# Side-chain swaps in a minibinder against a TipAS antibiotic-recognition domain

A helical phenylalanine, set among lysines and glutamates, was the landmark of the binding site. It belonged to the target, a TipAS antibiotic-recognition domain-containing protein from Bacillales, which faced a 64-residue minibinder. All structures, gains, losses and neutral results described here were computed, not measured.

Target sequence: MSSPWEYFTPEQQNKLKQKFEQFDPEQLKRMRKESNEILGKLRAGLEAEIPPTDPAIVSFARLLEEQKALFHDHDPEYERAIERFHLEHPYQEDHGINLRFYQYIQKAASAR

Starting binder: SEEEEDELLDEAFRLIREAIEEGDDAIDPYILDLFYLIPPGGDDSAIEQLIEELKERRERHRRQ

Predicted starting complex, target first:
């Protein structure tokens, strides 16, 4: 099964490994649990056909973006690589996120 | 359960740290999996699958 990892440069891959090594296990568990809860809310919104411009959906998507930034410091090259993966593999799920769900989250995170 | 998920995560993190210490250069995709956060609603099967993949990789790496 393909993943976004193959779209990262070796330098980007090493940065993620270093970030993983900086957090202790309890921090990593908290981060994963919080992100799973946020993704659950976003998935429920998508399944209920709630528009990505809904304020609650926007808030959850922005919280998820901040969670991911802990690992890549808002580096747009990481987001570009993930986007490229989803565009090239629209029906493939990366941890339960396919292109449709990815685009829903990105629209919500970009809403102003 | 939350307790079972917590124990599975402890094992997954331990396996990843062991792989890094053993110089497994190809472990990075599994790190991404954990940080991108496996999303199907607290489903332990995704974590169990990750653990099985990590164990399989560790055995393959140790044969080299």
């Amino acid at each position: 099964m393909s993943s976004p990892w193959e779209y990262f440069t070796p330098e980007q891959q090493n940065k993620l490994k270093q970030k993983f090594e900086q957090f202790d296990p309890e921090q990593l568990k908290r981060m994963r649990k919080e992100s799973n809860e946020i993704l659950g809310k976003l998935r429920a919104g998508l399944e209920a056909e709630i528009p990505p411009t809904d304020p609650a959906i926007v808030s959850f998507a922005r919280l998820l973006e901040e969670q991911k930034a802990l690992f890549h410091d808002h580096d747009p090259e990481y987001e570009r690589a993930i986007e490229r993966f989803h565009l090239e593999h629209p029906y493939q799920e990366d941890h339960g996120i396919n292109l449709r769900f990815y685009q829903y989250i990105q629209k919500a995170a970009s809403a102003r | 359960s939350e307790e079972e998920e917590d124990e599975l995560l402890d094992e997954a993190f331990r396996l990843i740290r062991e792989a890094i210490e053993e110089g497994d250069d190809a472990i990075d995709p599994y790190i991404l999996d954990l940080f991108y956060l496996i999303p199907p609603g607290g489903d332990d099967s995704a974590i169990e699958q990750l653990i099985e993949e990590l164990k399989e990789r560790r055995e393959r790496h140790r044969r080299q």

Binder helix 1 lay against target Phe20, Lys29 and Arg32, while helix 2 reached target Trp5, Lys17, Phe71 and His95. Each round swapped binder residues in the parent, the best design up to that point.

## Round 1: p.Leu34Val

Leu34, in helix 2, only grazed target Arg32. The binder was changed by p.Leu34Val, and no net effect on binding was predicted. Valine grazed the same residue, suggesting that leucine's extra carbon contributed little. The parent stayed.

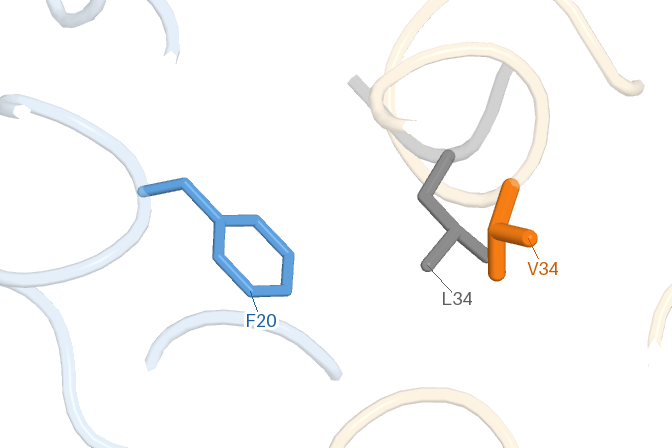
The p.Leu34Val swap, with the old side chain in gray, the new one in orange and target Phe20 in blue. Each close-up shows one of several predicted models, with close polar atoms joined by dashes; some don't hold up in repeat predictions, and the text doesn't count them.

## Round 2: p.Asp10Glu, p.Asp28Phe, p.Ile38Gly

Asp10 paired with target Lys29, Asp28 met target Trp5 and Lys17, and loop residue Ile38 touched target Asn36 and His95. Predicted affinity after these swaps was about unchanged, and none was kept. Glu10 preserved its salt bridge, while Phe28 kept the packing but lost the bridge to target Lys17. Gly38 made little contact. Added nonpolar surface may have offset the losses.

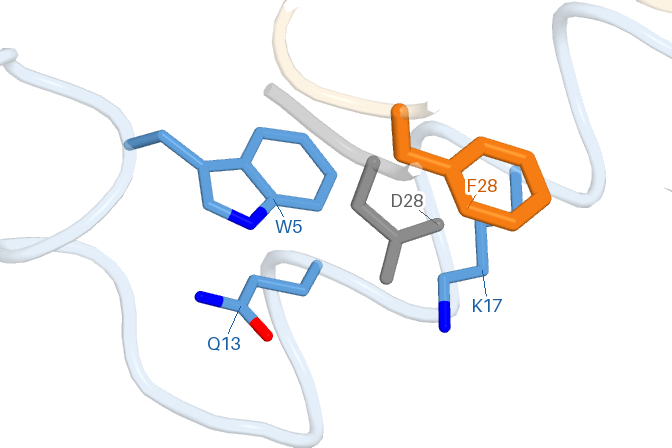
The p.Asp28Phe swap with target Trp5, Gln13 and Lys17.

## Round 3: p.Ile31Ser, p.Tyr36Met, p.Leu37Met, p.Ile47Tyr

Ile31 rested on target Lys17 and Phe20, and Tyr36 on target Lys68; Leu37 and Ile47 were peripheral. Edited this way, the binder was expected to bind about as strongly, so the parent stood. In a shifted pose, Ser31 lost contact, both methionines reached target His95, and Tyr47 hydrogen-bonded to target Arg32. One foothold was apparently traded for another.

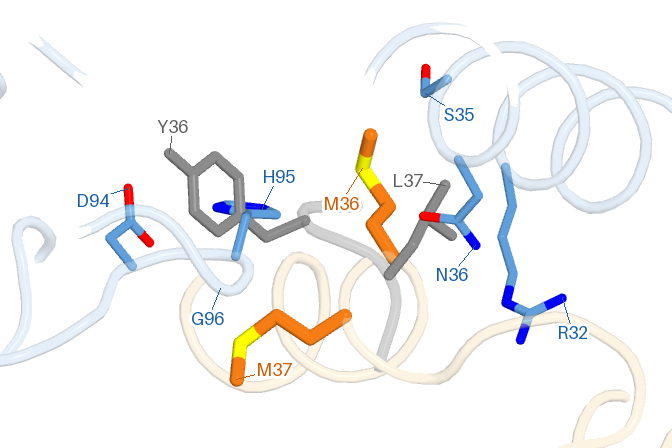
The p.Leu37Met and p.Tyr36Met swaps with target Asn36, Asp94 and His95, the old binder overlaid on the new pose.

## Round 4: p.Asp28Ala, p.Leu37Met, p.Ile38Pro, p.Ala46Arg

Asp28 paired with target Lys17, Leu37 and Ile38 lay by target Asn36 and His95, and Ala46 had no lasting contact. These swaps made for a better predicted binder, which became the parent. The new residues hardly touched the target, but binder Ile31 and Leu32 gained packing against target Leu16. The small alanine may have let helix 2 settle closer, although no swap was isolated.

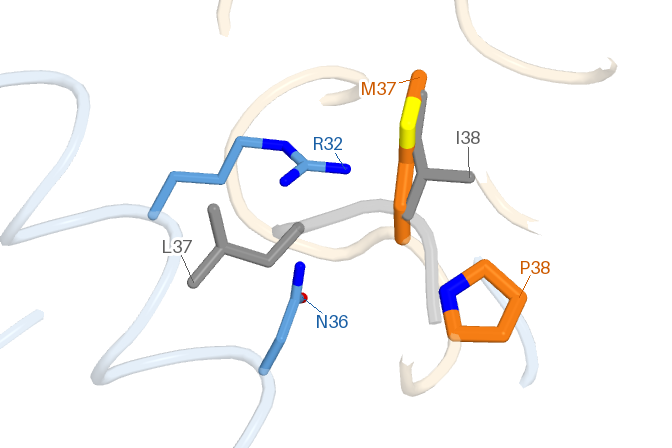
The p.Leu37Met and p.Ile38Pro swaps with target Arg32 and Asn36, the old binder overlaid on the new pose.

## Round 5: p.Glu5Gln, p.Leu9Phe, p.Asp10Leu, p.Ala28Glu

Glu5 and Asp10 paired with target Arg32 and Lys29 respectively, Leu9 leaned on both, and Ala28 skimmed target Gln13 and Leu16. The variant's affinity was estimated to be close to the parent's, and it was set aside. The pose moved: Phe9 added target Leu28, Leu10 met target Pro25, and Glu28 paired with target Lys17. Such gains plausibly balanced the lost salt bridges.

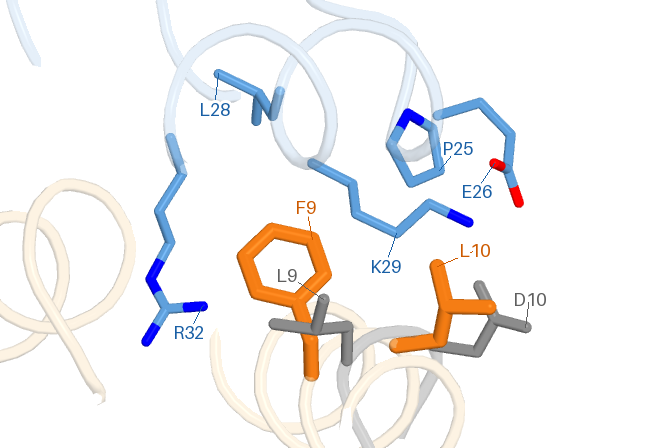
The p.Leu9Phe and p.Asp10Leu swaps with target Pro25, Leu28, Lys29 and Arg32.

## Round 6: p.Asp6Ile, p.Leu32Pro, p.Asp33Leu

Asp6 touched target Lys29, Leu32 touched target Leu16, and Asp33 hydrogen-bonded to target His95. All three were changed, and severe impairment of binding was predicted. The variant was dropped, with no reliable pose from which to read contacts. Proline, lacking a backbone amide hydrogen, may have disrupted helix 2, though the other swaps could share the blame.

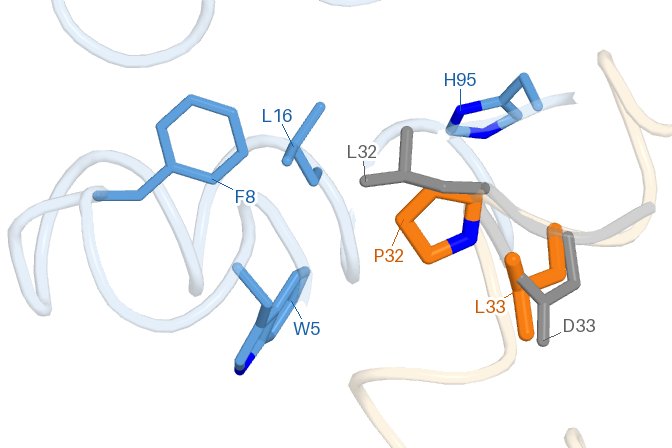
The p.Leu32Pro and p.Asp33Leu swaps with target Trp5, Phe8, Leu16 and His95.

## Round 7: p.Asp6Glu, p.Ile16Phe, p.Pro38Gln, p.Pro39Leu

Asp6 lay against target Lys29 and Ile16 against target Phe20, while both loop prolines brushed target Asn36. Modelled affinity after these swaps was reduced, and the parent stayed. Phe16 retained its partner and Gln38 reached target Leu39, but binder Leu32 left target Leu16. A looser loop or a bulkier residue 16 might have unsettled helix 2.

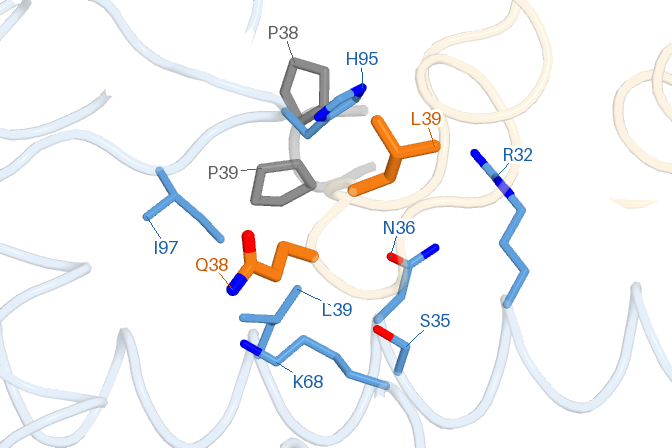
The p.Pro38Gln and p.Pro39Leu swaps with target Asn36, Leu39 and His95, the old binder overlaid on the new pose.

## Round 8: p.Glu3Ala, p.Asp10Val, p.Leu34Val

Glu3 had no regular partner, Asp10 paired with target Lys29, and Leu34 made a backbone hydrogen bond to target Arg32. So edited, the binder was predicted to bind more strongly and became the parent. Val10 packed against target Lys29, and binder Asp6 and Arg17 gained polar links to target Lys33 and Glu21 respectively. Contacts at Ala3 and Val34 were unaltered. Valine may have suited the lysine's hydrocarbon stem, but p.Asp10Val was never tested alone.

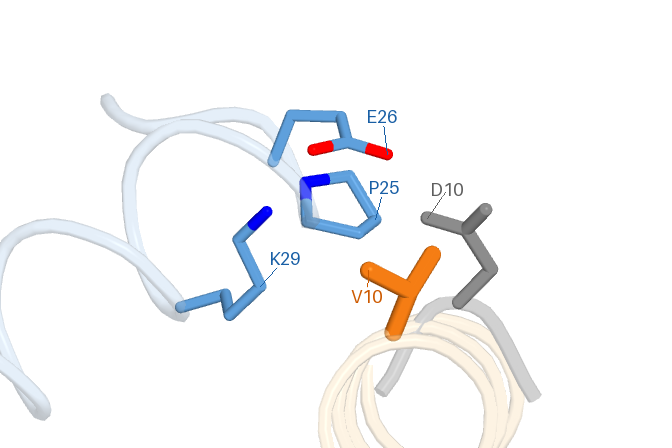
The p.Asp10Val swap with target Pro25, Glu26 and Lys29.

## Round 9: p.Ala28Tyr, p.Phe35Tyr, p.Met37Gln

Ala28 now touched target Trp5 and Lys17, Phe35 nestled among target Leu28, Met31, Arg32 and Phe71, and Met37 made a backbone hydrogen bond to target Arg32. The swaps made for a worse predicted binder and were discarded. Tyr28 added no partners, Tyr35 exchanged target Leu28 for Phe20, and binder Ile31 left target Lys17. A hydroxyl in the largely nonpolar pocket may have outweighed new backbone hydrogen bonds.

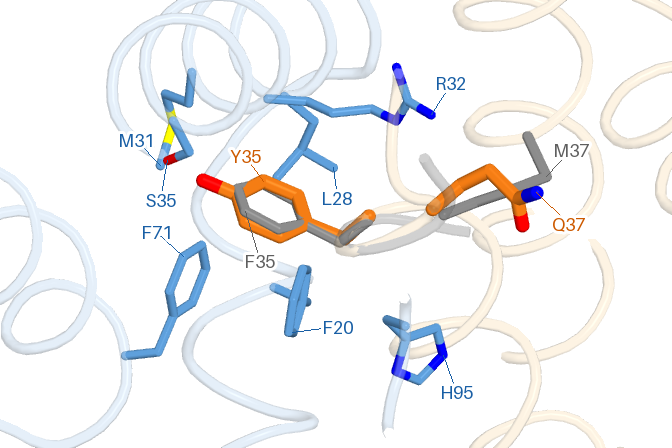
The p.Phe35Tyr and p.Met37Gln swaps with target Phe20, Leu28, Met31, Arg32 and Phe71.

## Round 10: p.Leu9Thr, p.Ile20Leu, p.Phe35Leu

Leu9 contacted target Lys29 and Arg32, Ile20 contacted target Phe20 and Glu21, and Phe35 occupied its pocket. Estimated affinity was near that of the parent, which stayed. Thr9, Leu20 and Leu35 kept only target Lys29, Phe20 and Phe71 respectively. The contacts did not clearly explain why thinner packing was tolerated.

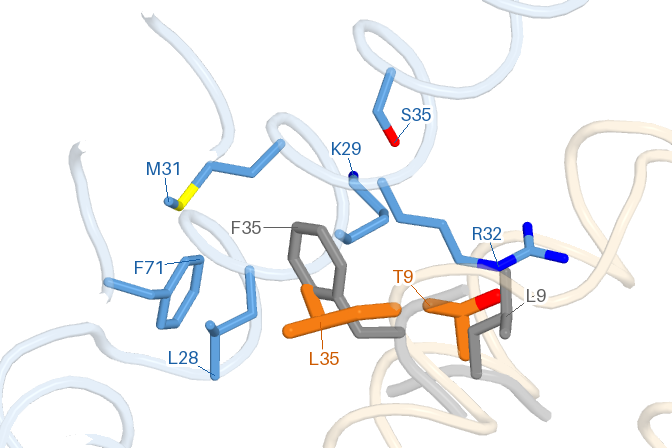
The p.Phe35Leu and p.Leu9Thr swaps with target Lys29, Met31, Arg32 and Phe71.

## Round 11: p.Leu9Val

Leu9 lay against target Lys29 and Arg32. The binder was changed by p.Leu9Val alone, and enhanced binding was predicted, giving a new parent. Val9 kept both partners, while binder Phe35 exchanged target Leu28 for Ser35. The shorter side chain may have fitted more snugly against the two long basic residues.

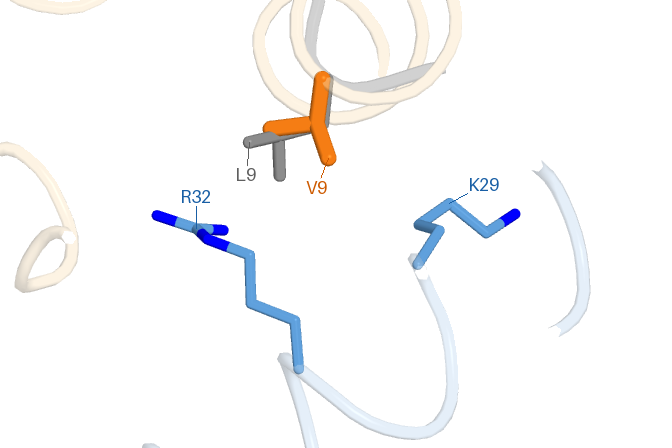
The p.Leu9Val swap with target Lys29 and Arg32.

## Round 12: p.Ala28Leu, p.Phe35Val, p.Met37Asp

Ala28 met target Trp5 and Lys17, Phe35 met target Met31, Arg32, Ser35 and Phe71, and Met37 held its backbone bond to target Arg32. Computed affinity after the swaps was sharply reduced, and they were dropped. Leu28 kept its partners and Asp37 paired with target Arg32, but Val35 reached only target Phe71. Leucine had done likewise in a neutral round, so valine's smaller size, its weaker helix preference or the charge at 37 may have mattered.

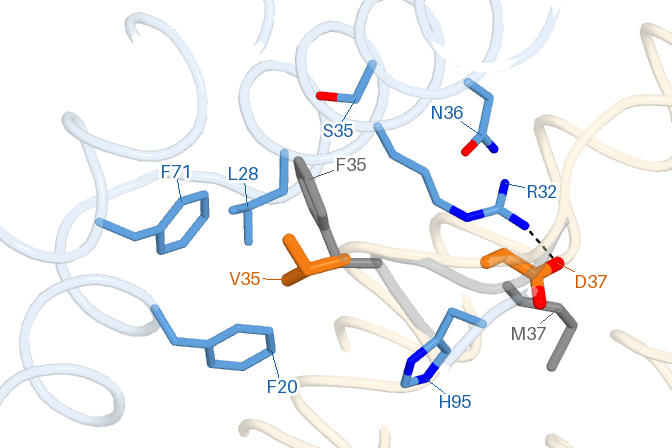
The p.Phe35Val and p.Met37Asp swaps with target Arg32, Ser35, Asn36 and Phe71.

## Round 13: p.Glu2Gln, p.Phe35His, p.Tyr36Gln

Glu2 paired with target Lys33, Phe35 sat in its pocket, and Tyr36 leaned on target His95. With these swaps, the binder was expected to bind less strongly, so the parent stood. Gln2 lost the salt bridge, His35 kept most pocket contacts, and Gln36 hydrogen-bonded to target His95. The missing charge and the more polar ring were both plausible costs.

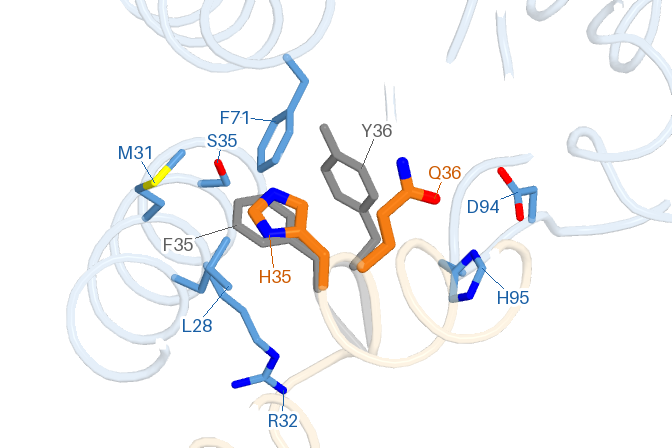
The p.Phe35His and p.Tyr36Gln swaps with target Met31, Arg32, Phe71 and His95.

## Round 14: p.Ile27Val, p.Ala28Leu, p.Pro40Asp

Ala28 touched target Trp5 and Lys17, whereas Ile27 and Pro40 had no stable partners. These swaps made for a better modelled binder and were carried forward. Val27 and Asp40 stayed off the interface, Leu28 kept alanine's partners, and binder Asp25 reached target Lys17. Leucine may have covered this patch more fully; if so, its companions in round 12 had masked the benefit.

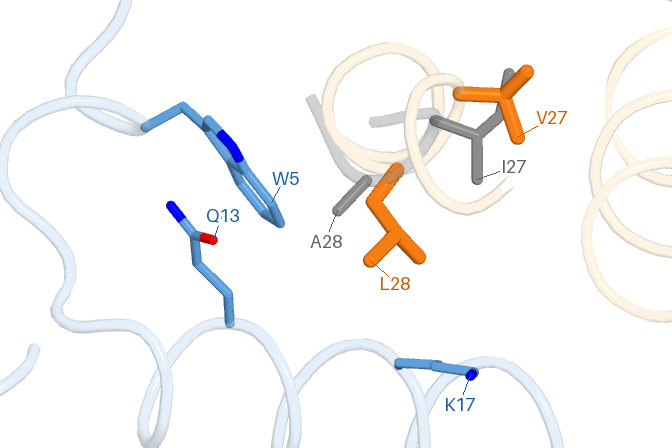
The p.Ala28Leu and p.Ile27Val swaps with target Trp5, Gln13 and Lys17.

## Round 15: p.Asp6Arg, p.Arg14Ser, p.Leu28Tyr, p.Pro38Ala

Asp6 paired with target Lys33, Leu28 covered target Trp5 and Lys17, and Arg14 and Pro38 made only glancing contacts. The variant's affinity was estimated to be far below the parent's, and it was discarded. Arg6 lost the salt bridge and placed positive charge beside target Lys29. Tyr28 hydrogen-bonded to target Glu21, but binder Ile20 and Asp25 left target Lys17. Repulsion and crowding may both have contributed.

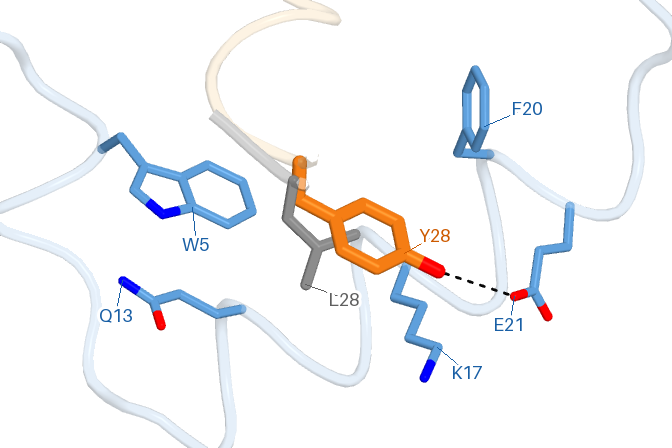
The p.Leu28Tyr swap with target Trp5, Lys17 and Glu21.

## Round 16: p.Ile20Leu

Ile20 rested on target Lys17 and Phe20. The binder was changed by p.Ile20Leu, with essentially no net effect predicted. Leucine kept both contacts, suggesting that either branching pattern fitted. The parent stayed.

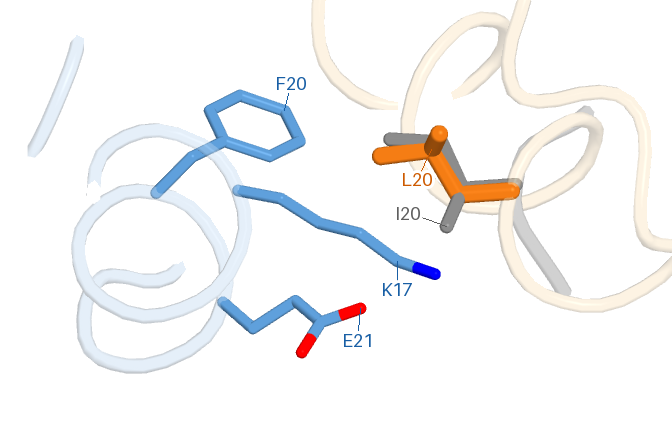
The p.Ile20Leu swap with target Lys17, Phe20 and Glu21.

## The resulting design and what the predictions favored

The best design came from round 14 and inherited the swaps of rounds 4, 8 and 11. It was predicted to be far better than the start, with a confidently modelled interface.

Final binder: SEAEEDELVVEAFRLIREAIEEGDDAVLPYILDVFYMPPDGGDDSRIEQLIEELKERRERHRRQ

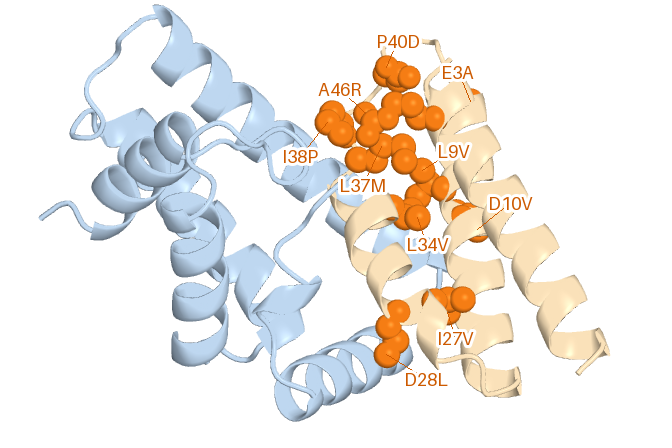
The final complex, with the target in pale blue, the binder in pale orange and side chains differing from the start as orange spheres.

The predictions favored a nonpolar core, with binder Phe13, Ile16, Ile20 and Ile31 around target Phe20, and binder Leu28, Pro29 and Leu32 over target Trp5. Valines at binder positions 9 and 10 suited the surface around target Lys29. Binder position 35, facing target Met31 and Phe71, did best with a sizeable hydrophobic side chain, phenylalanine or leucine.

Around that core, the favored binder presented acidic Glu2, Glu5 and Asp6 to target Arg32 and Lys33. Binder Arg17 hydrogen-bonded to the target backbone around Phe20, and binder Asp33 to target His95.

The predictions disfavored binders carrying proline at 32, arginine at 6, tyrosine at 28, or a small or more polar residue at 35. Those warnings all came from combined swaps, and only p.Leu9Val produced a predicted gain on its own.